Ranking nanobody variants against a response regulator receiver

The target is a response regulator receiver from Pseudomonadota, possibly one domain of a larger protein. The modelled site spans two helices and their adjoining loops.

Target sequence: MAASKILVVDDSPVELQHLKGIVEEAGYQVVTASNGKEALEKAKSFHPDVILMDVVMDGVDGFEACRNITSDQSTANIPVFFVTSKNQKADRVWGELQGGKGMITKPYTSDQILQAINEA

Starting nanobody: EVQLVESGGGLVQPGGSLRLSCAASGFNGSNPWMSWVRQAPGKGLEWIGRITGSGIIHYNPSLKSLVTISRDNSKNTLYLQMNSLRAEDTATYYCARLESSNSSDSYWGQGTTVTVSS

Backbone model:
Amino acid sequence: MAASKILVVDDSPVELQHLKGIVEEAGYQVVTASNGKEALEKAKSFHPDVILMDVVMDGVDGFEACRNITSDQSTANIPVFFVTSKNQKADRVWGELQGGKGMITKPYTSDQILQAINEA
Amino acid sequence: EVQLVESGGGLVQPGGSLRLSCAASGFNGSNPWMSWVRQAPGKGLEWIGRITGSGIIHYNPSLKSLVTISRDNSKNTLYLQMNSLRAEDTATYYCARLESSNSSDSYWGQGTTVTVSS
Repeated sequence: MAASKILVVDDSPVELQHLKGIVEEAGYQVVTASNGKEALEKAKSFHPDVILMDVVMDGVDGFEACRNITSDQSTANIPVFFVTSKNQKADRVWGELQGGKGMITKPYTSDQILQAINEA
Repeated sequence: EVQLVESGGGLVQPGGSLRLSCAASGFNGSNPWMSWVRQAPGKGLEWIGRITGSGIIHYNPSLKSLVTISRDNSKNTLYLQMNSLRAEDTATYYCARLESSNSSDSYWGQGTTVTVSS
């Protein structure tokens, strides 16, 4: 088994594949979800060590998904890092209030993603 | 009207303890998240911890050894117990109540000031 299991969530297929590629190339086991509802389902079934979560998604957005994951005792301890176009400091504290552990602003580098995973 | 009121702040010596309270009134929601956040003079906001509607508690890892969050649902009151206080813990402490992930469903108190000084 790989040392770490990562769930990557984004409703853009292009952005999802890009982030998945970065994480897989670093040697992590990766599962993907394309919406907030699927993110909760995959968090329960895959039991990731870290979740990388886009905020802006149709239906259940990233903040709601994070609140749902953090509210469920089976997934409440999984760290969620937001990967989003929001870049203001107020958004970072707001993300923490929603249950997130941190926030990475798009556009990002591979190093930023890998550092967030290591800090989890 | 809905209201959050923090209390229990004040002047305390280094090494001392304080318990802050956040009294909620006027709310009808049944499963709110309640959080503590602080702001030291000249610094940004720092999240301390939360209790979810179901009672799950999470802490900022850098503060976990210093604080304990508890809630009394019969009194609609959130508590922050702080021990072994240091000068860097001087800040205004706020409670926040989140009834959903929507910012329009978030409520903040006025804050209570803690000063740690000899």

Numbering is sequential along each chain and follows no antibody scheme. One target helix carries F63, E64, R67, T70 and S71, and the other V93, W94, E96, L97 and Q98. Loops add D61, Q73, A76 and G99. The nanobody meets this surface with its framework and its three binding loops, CDR1 to CDR3.

All structures and outcomes here are computed by a model, not measured in an assay. Each step makes one mutation in the binder and is compared with the best design so far.

Problem 1. How does T52F, in CDR2, affect the starting design?

Solution. The variant is far less likely to bind, by the model. T52 only grazes target T70, and with phenylalanine the nanobody cannot be placed reliably. There may be no room for a ring here.

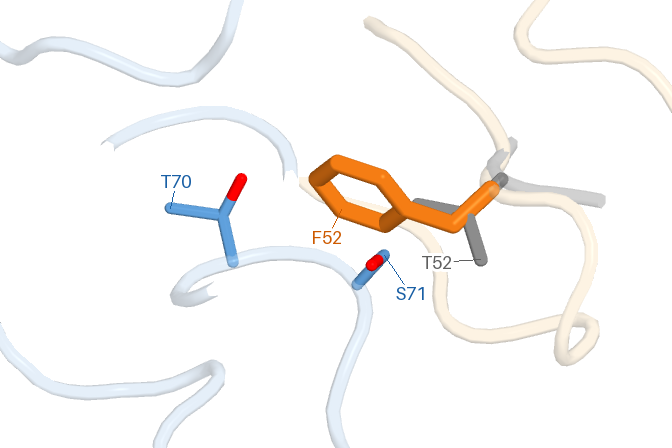
T52F is shown with the old side chain gray, the new one orange, and target T70 and S71 blue. These views use one predicted model apiece and draw its polar contacts as dashes; the text counts only contacts that most of the models share.

Problem 2. What follows from W33Q in CDR1?

Solution. A much weaker binder is expected. W33 rests against target R67, T70, S71, L97 and Q98 and hydrogen bonds to S71, bridging both helices. Glutamine yields no dependable structure, probably because it cannot replace that broad ring.

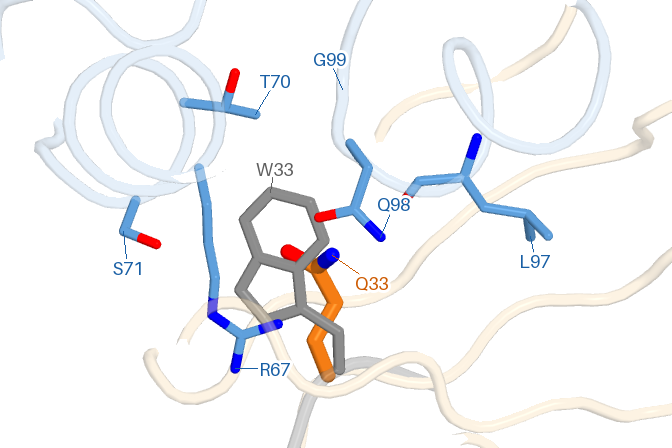
W33Q is overlaid on the earlier pose, beside target R67, T70, S71, L97 and Q98.

Problem 3. Does S100E, in CDR3, help or hurt?

Solution. It is far inferior by the score. S100 brushes target R67 and Q98, so a salt bridge to the arginine might seem possible, yet the variant's placement is uncertain. Glutamate's length or charge may disturb the loop.

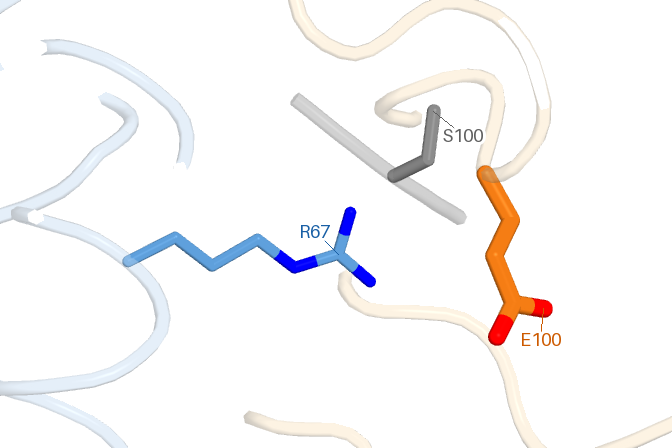
S100E appears beside target R67.

Problem 4. How does S100N fare at the same position?

Solution. The score is about level, so the starting design stays. Asparagine touches target R67 and Q98 as lightly as serine does, and a new backbone hydrogen bond from binder E99 to R67 brings no evident benefit. The position seems to tolerate compact, neutral polar residues.

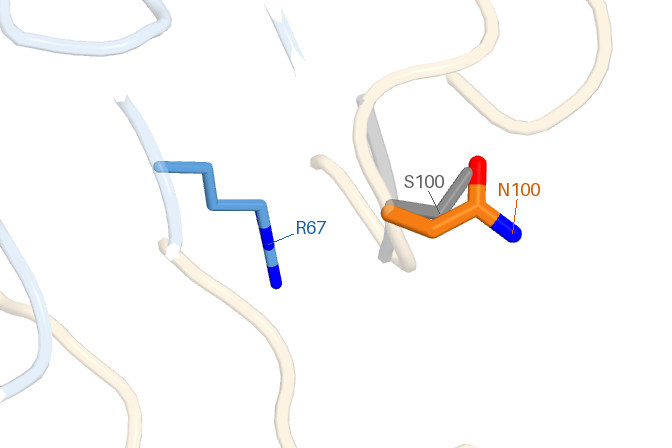
S100N appears beside target R67.

Problem 5. What does S101I do in CDR3?

Solution. Predicted binding becomes much weaker. S101 lies against target F63 and E64, whereas isoleucine leaves the complex poorly defined. Its branched bulk may not fit so close to the helix.

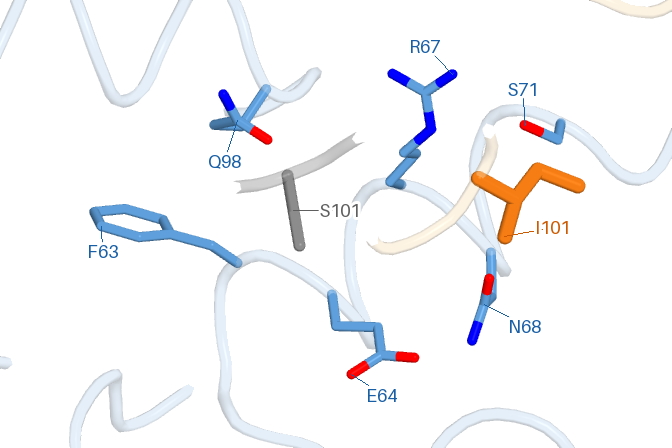
S101I is overlaid on the earlier pose, near target F63, E64, R67 and Q98.

Problem 6. How does R50Y, in CDR2, compare?

Solution. It is inferior by the score. Arginine's hydrogen bond to the backbone of target E96 gives way to tyrosine packing against T70 and G99, and binder H58 loses its bond to target A76. New contacts elsewhere, including binder V37 with target L97, apparently fail to compensate.

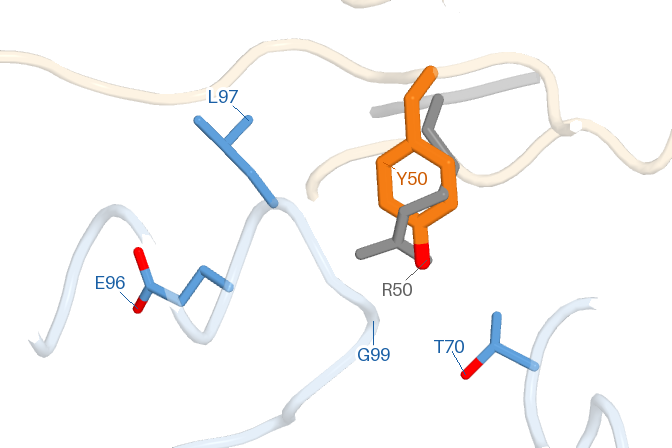
R50Y is shown with target T70, E96, L97 and G99.

Problem 7. What is the effect of H58K in CDR2?

Solution. By the model, binding is far less likely. H58 hydrogen bonds to the backbone of target A76, and lysine gives no trustworthy arrangement. A flexible chain may hold that bond less well than a ring.

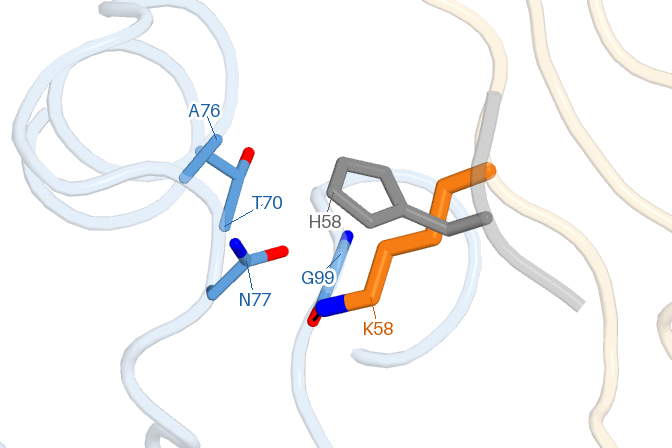
H58K is shown with target T70, A76, N77 and G99.

Problem 8. What happens with S104N in CDR3?

Solution. This variant is expected to be a stronger binder and becomes the best design so far. Neither residue holds a consistent contact with the target at this step, so the contacts do not explain the gain.

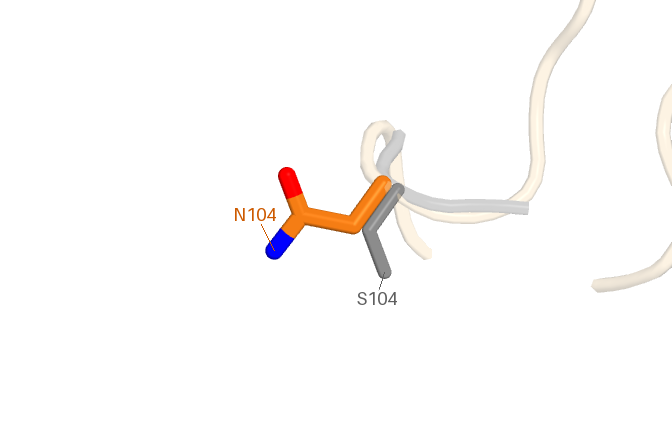
S104N is shown with no target residue near enough to draw.

Problem 9. With N104 in place, how does S101A in CDR3 fare?

Solution. The model rates it less likely to bind. Alanine still meets target F63 and E64 and adds R67, but its backbone hydrogen bond switches from Q98 to W94. Binder N31 loses its bond to target R67, and binder W33 leaves target L97. Together with S101I, this suggests a preference for a small polar side chain.

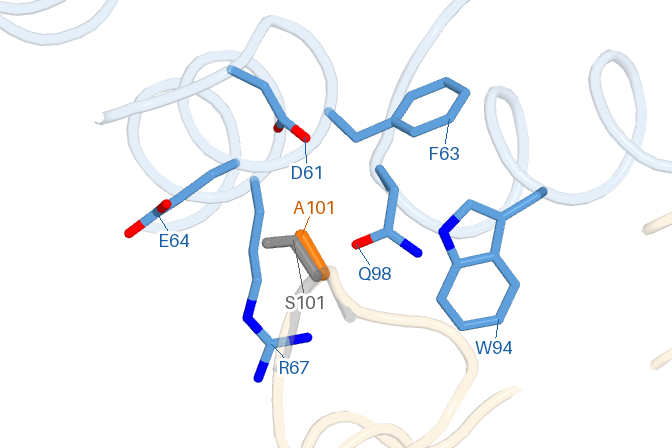
S101A is shown among target F63, E64, R67, W94 and Q98.

Problem 10. Does H58R, in CDR2, help or hurt?

Solution. It is far inferior by the score. Histidine's bond to the backbone of target A76 is replaced by an uncertain complex, as with lysine. Long, positively charged side chains seem ill suited here.

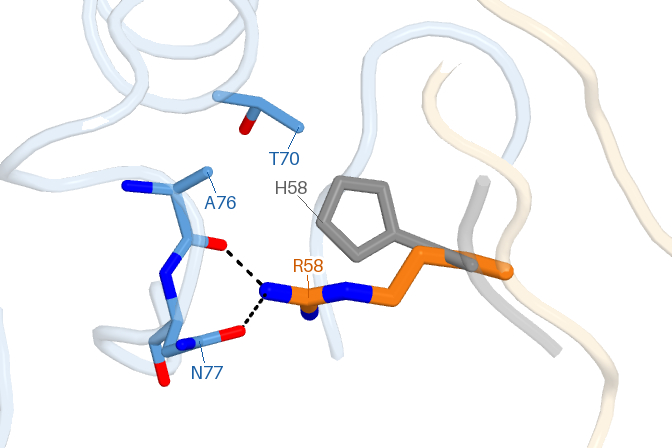
H58R appears with target T70, A76 and N77.

Problem 11. What does S54G do in CDR2?

Solution. It is superior by the score and is carried forward with S104N. Serine skims target S71, while glycine has no lasting contact, and the backbone of binder E99 gains a hydrogen bond to target R67. Glycine's flexibility may let the loops settle more comfortably.

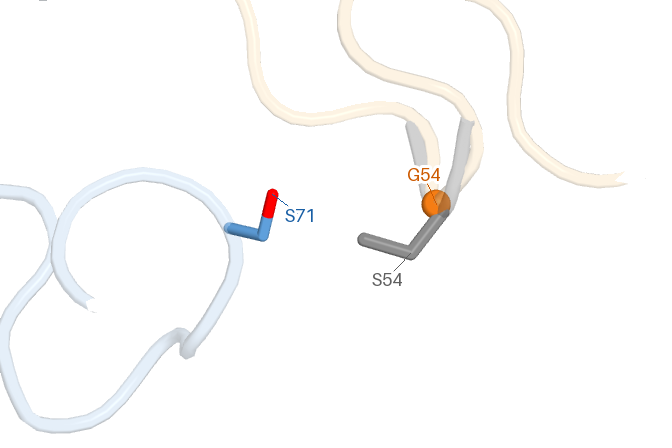
S54G appears beside target S71.

Problem 12. How does I56Y, in CDR2, compare?

Solution. The prediction is a much weaker binder. Isoleucine contacts target S71, Q73 and A76. Tyrosine loses A76, and binder S101 loses its backbone bond to target Q98. The larger ring may fit this target loop poorly and shift the nanobody.

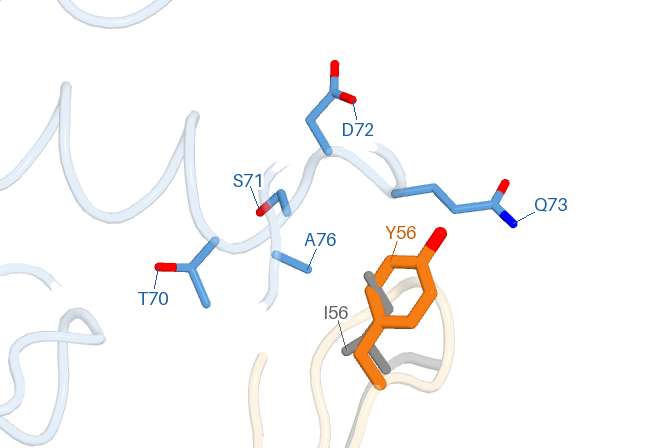
I56Y is shown with target S71, Q73 and A76.

Problem 13. What follows from S106W in CDR3?

Solution. The variant is more likely to bind, by the model, and is now the best design so far. Serine touches only target W94, while tryptophan covers both W94 and L97, plausibly burying more hydrophobic surface. Other contacts rearrange: binder S103 takes over backbone bonding to target R67 from binder N31 and L98, and the L98 side chain trades target L97 for R67.

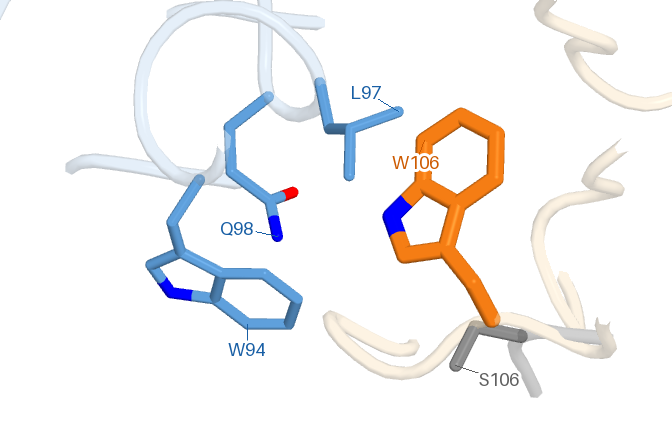
S106W is shown with target W94, L97 and Q98.

Problem 14. What is the effect of S35W in CDR1?

Solution. By the score, it is far inferior. S35 makes only glancing contact with target L97, and tryptophan prevents a reliable placement. The ring probably crowds a space that suits a small residue.

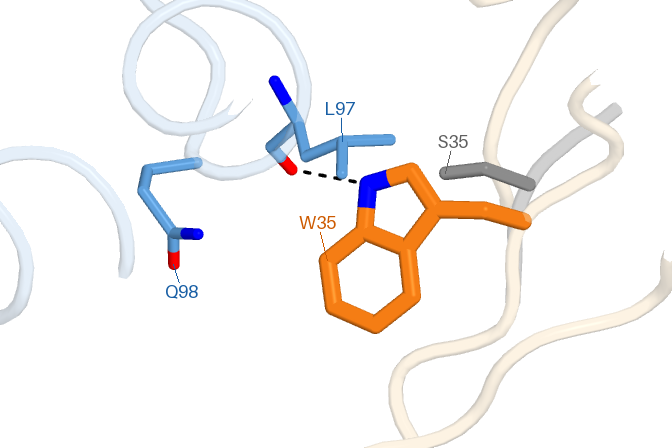
S35W appears beside target L97 and Q98.

Problem 15. How does L98F, in CDR3, fare?

Solution. Much weaker binding is predicted. Both residues lean on target R67, but hydrogen bonds vanish from binder W33, S103 and N104 to target S71, R67 and D61, respectively. Although binder W106 gains contact with target Q98, the bulkier ring seems to displace its neighbours.

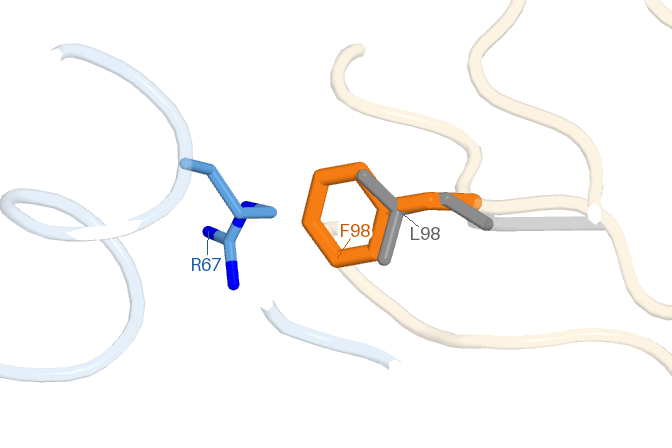
L98F appears beside target R67.

Problem 16. What happens with W106I in CDR3?

Solution. The model finds binding far less likely. Tryptophan covers target W94 and L97, whereas isoleucine gives no settled complex. Since serine is tolerated here, lost bulk cannot be the whole reason, and isoleucine's branching may also strain the loop.

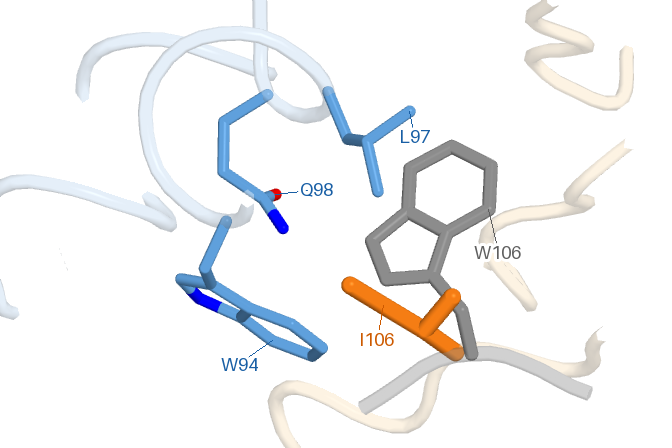
W106I is shown with target W94, L97 and Q98.

Problem 17. Does S103D, in CDR3, help or hurt?

Solution. It is expected to be a weaker binder and is not kept. The backbone hydrogen bond to target R67 fades to a light touch, with no salt bridge in its place. Binder W33 also loses target G99, and binder N104 its backbone bond to target Q98, suggesting a shifted loop.

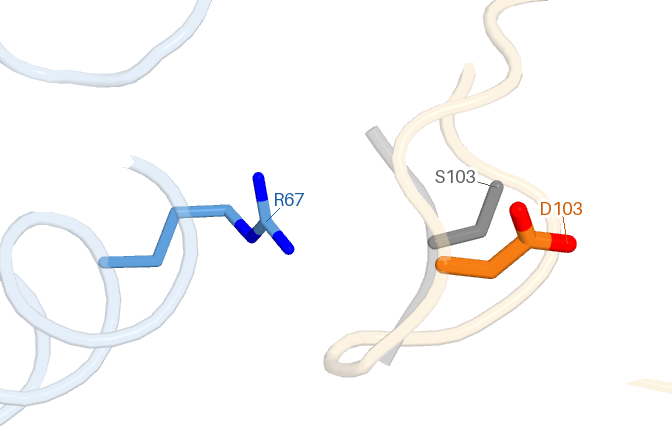
S103D appears beside target R67.

The best design overall carries S54G, S104N and S106W. It is far superior to the start by the score, and its interface is predicted with confidence.

Final nanobody: EVQLVESGGGLVQPGGSLRLSCAASGFNGSNPWMSWVRQAPGKGLEWIGRITGGGIIHYNPSLKSLVTISRDNSKNTLYLQMNSLRAEDTATYYCARLESSNSNDWYWGQGTTVTVSS

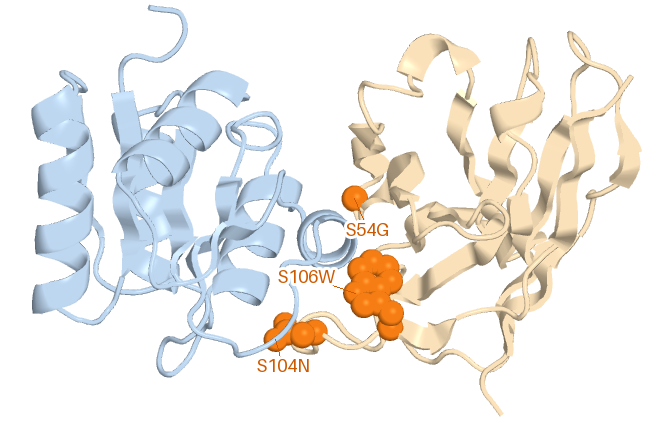
The whole complex shows the target in pale blue and the binder in pale orange, with side chains that differ from the start as orange spheres.

Against this target, the predictions favor broad aromatic rings at two binder positions: W33 across both helices, and W106 over target W94 and L97. Framework L45, W47 and W108 add contacts with target V93, E96 and L97, though none is tested by mutation. Binder I56 and L98 do better as aliphatic residues than as the aromatics tried.

The favored polar contacts run from binder R50 and H58 to the backbone of target E96 and A76, and from the backbone of binder S103 to target R67. In the final model, binder N104 also hydrogen bonds to target D61, R67 and Q98. Small residues suit the remaining binder positions tested: glycine at 54, serine at 101, and serine or asparagine at 100.

The predictions argue against large rings at binder positions 35 and 52, isoleucine at 101 or 106, and long positive side chains at 58. They also disfavor the acidic residues tried at 100 and 103, even with target R67 close by.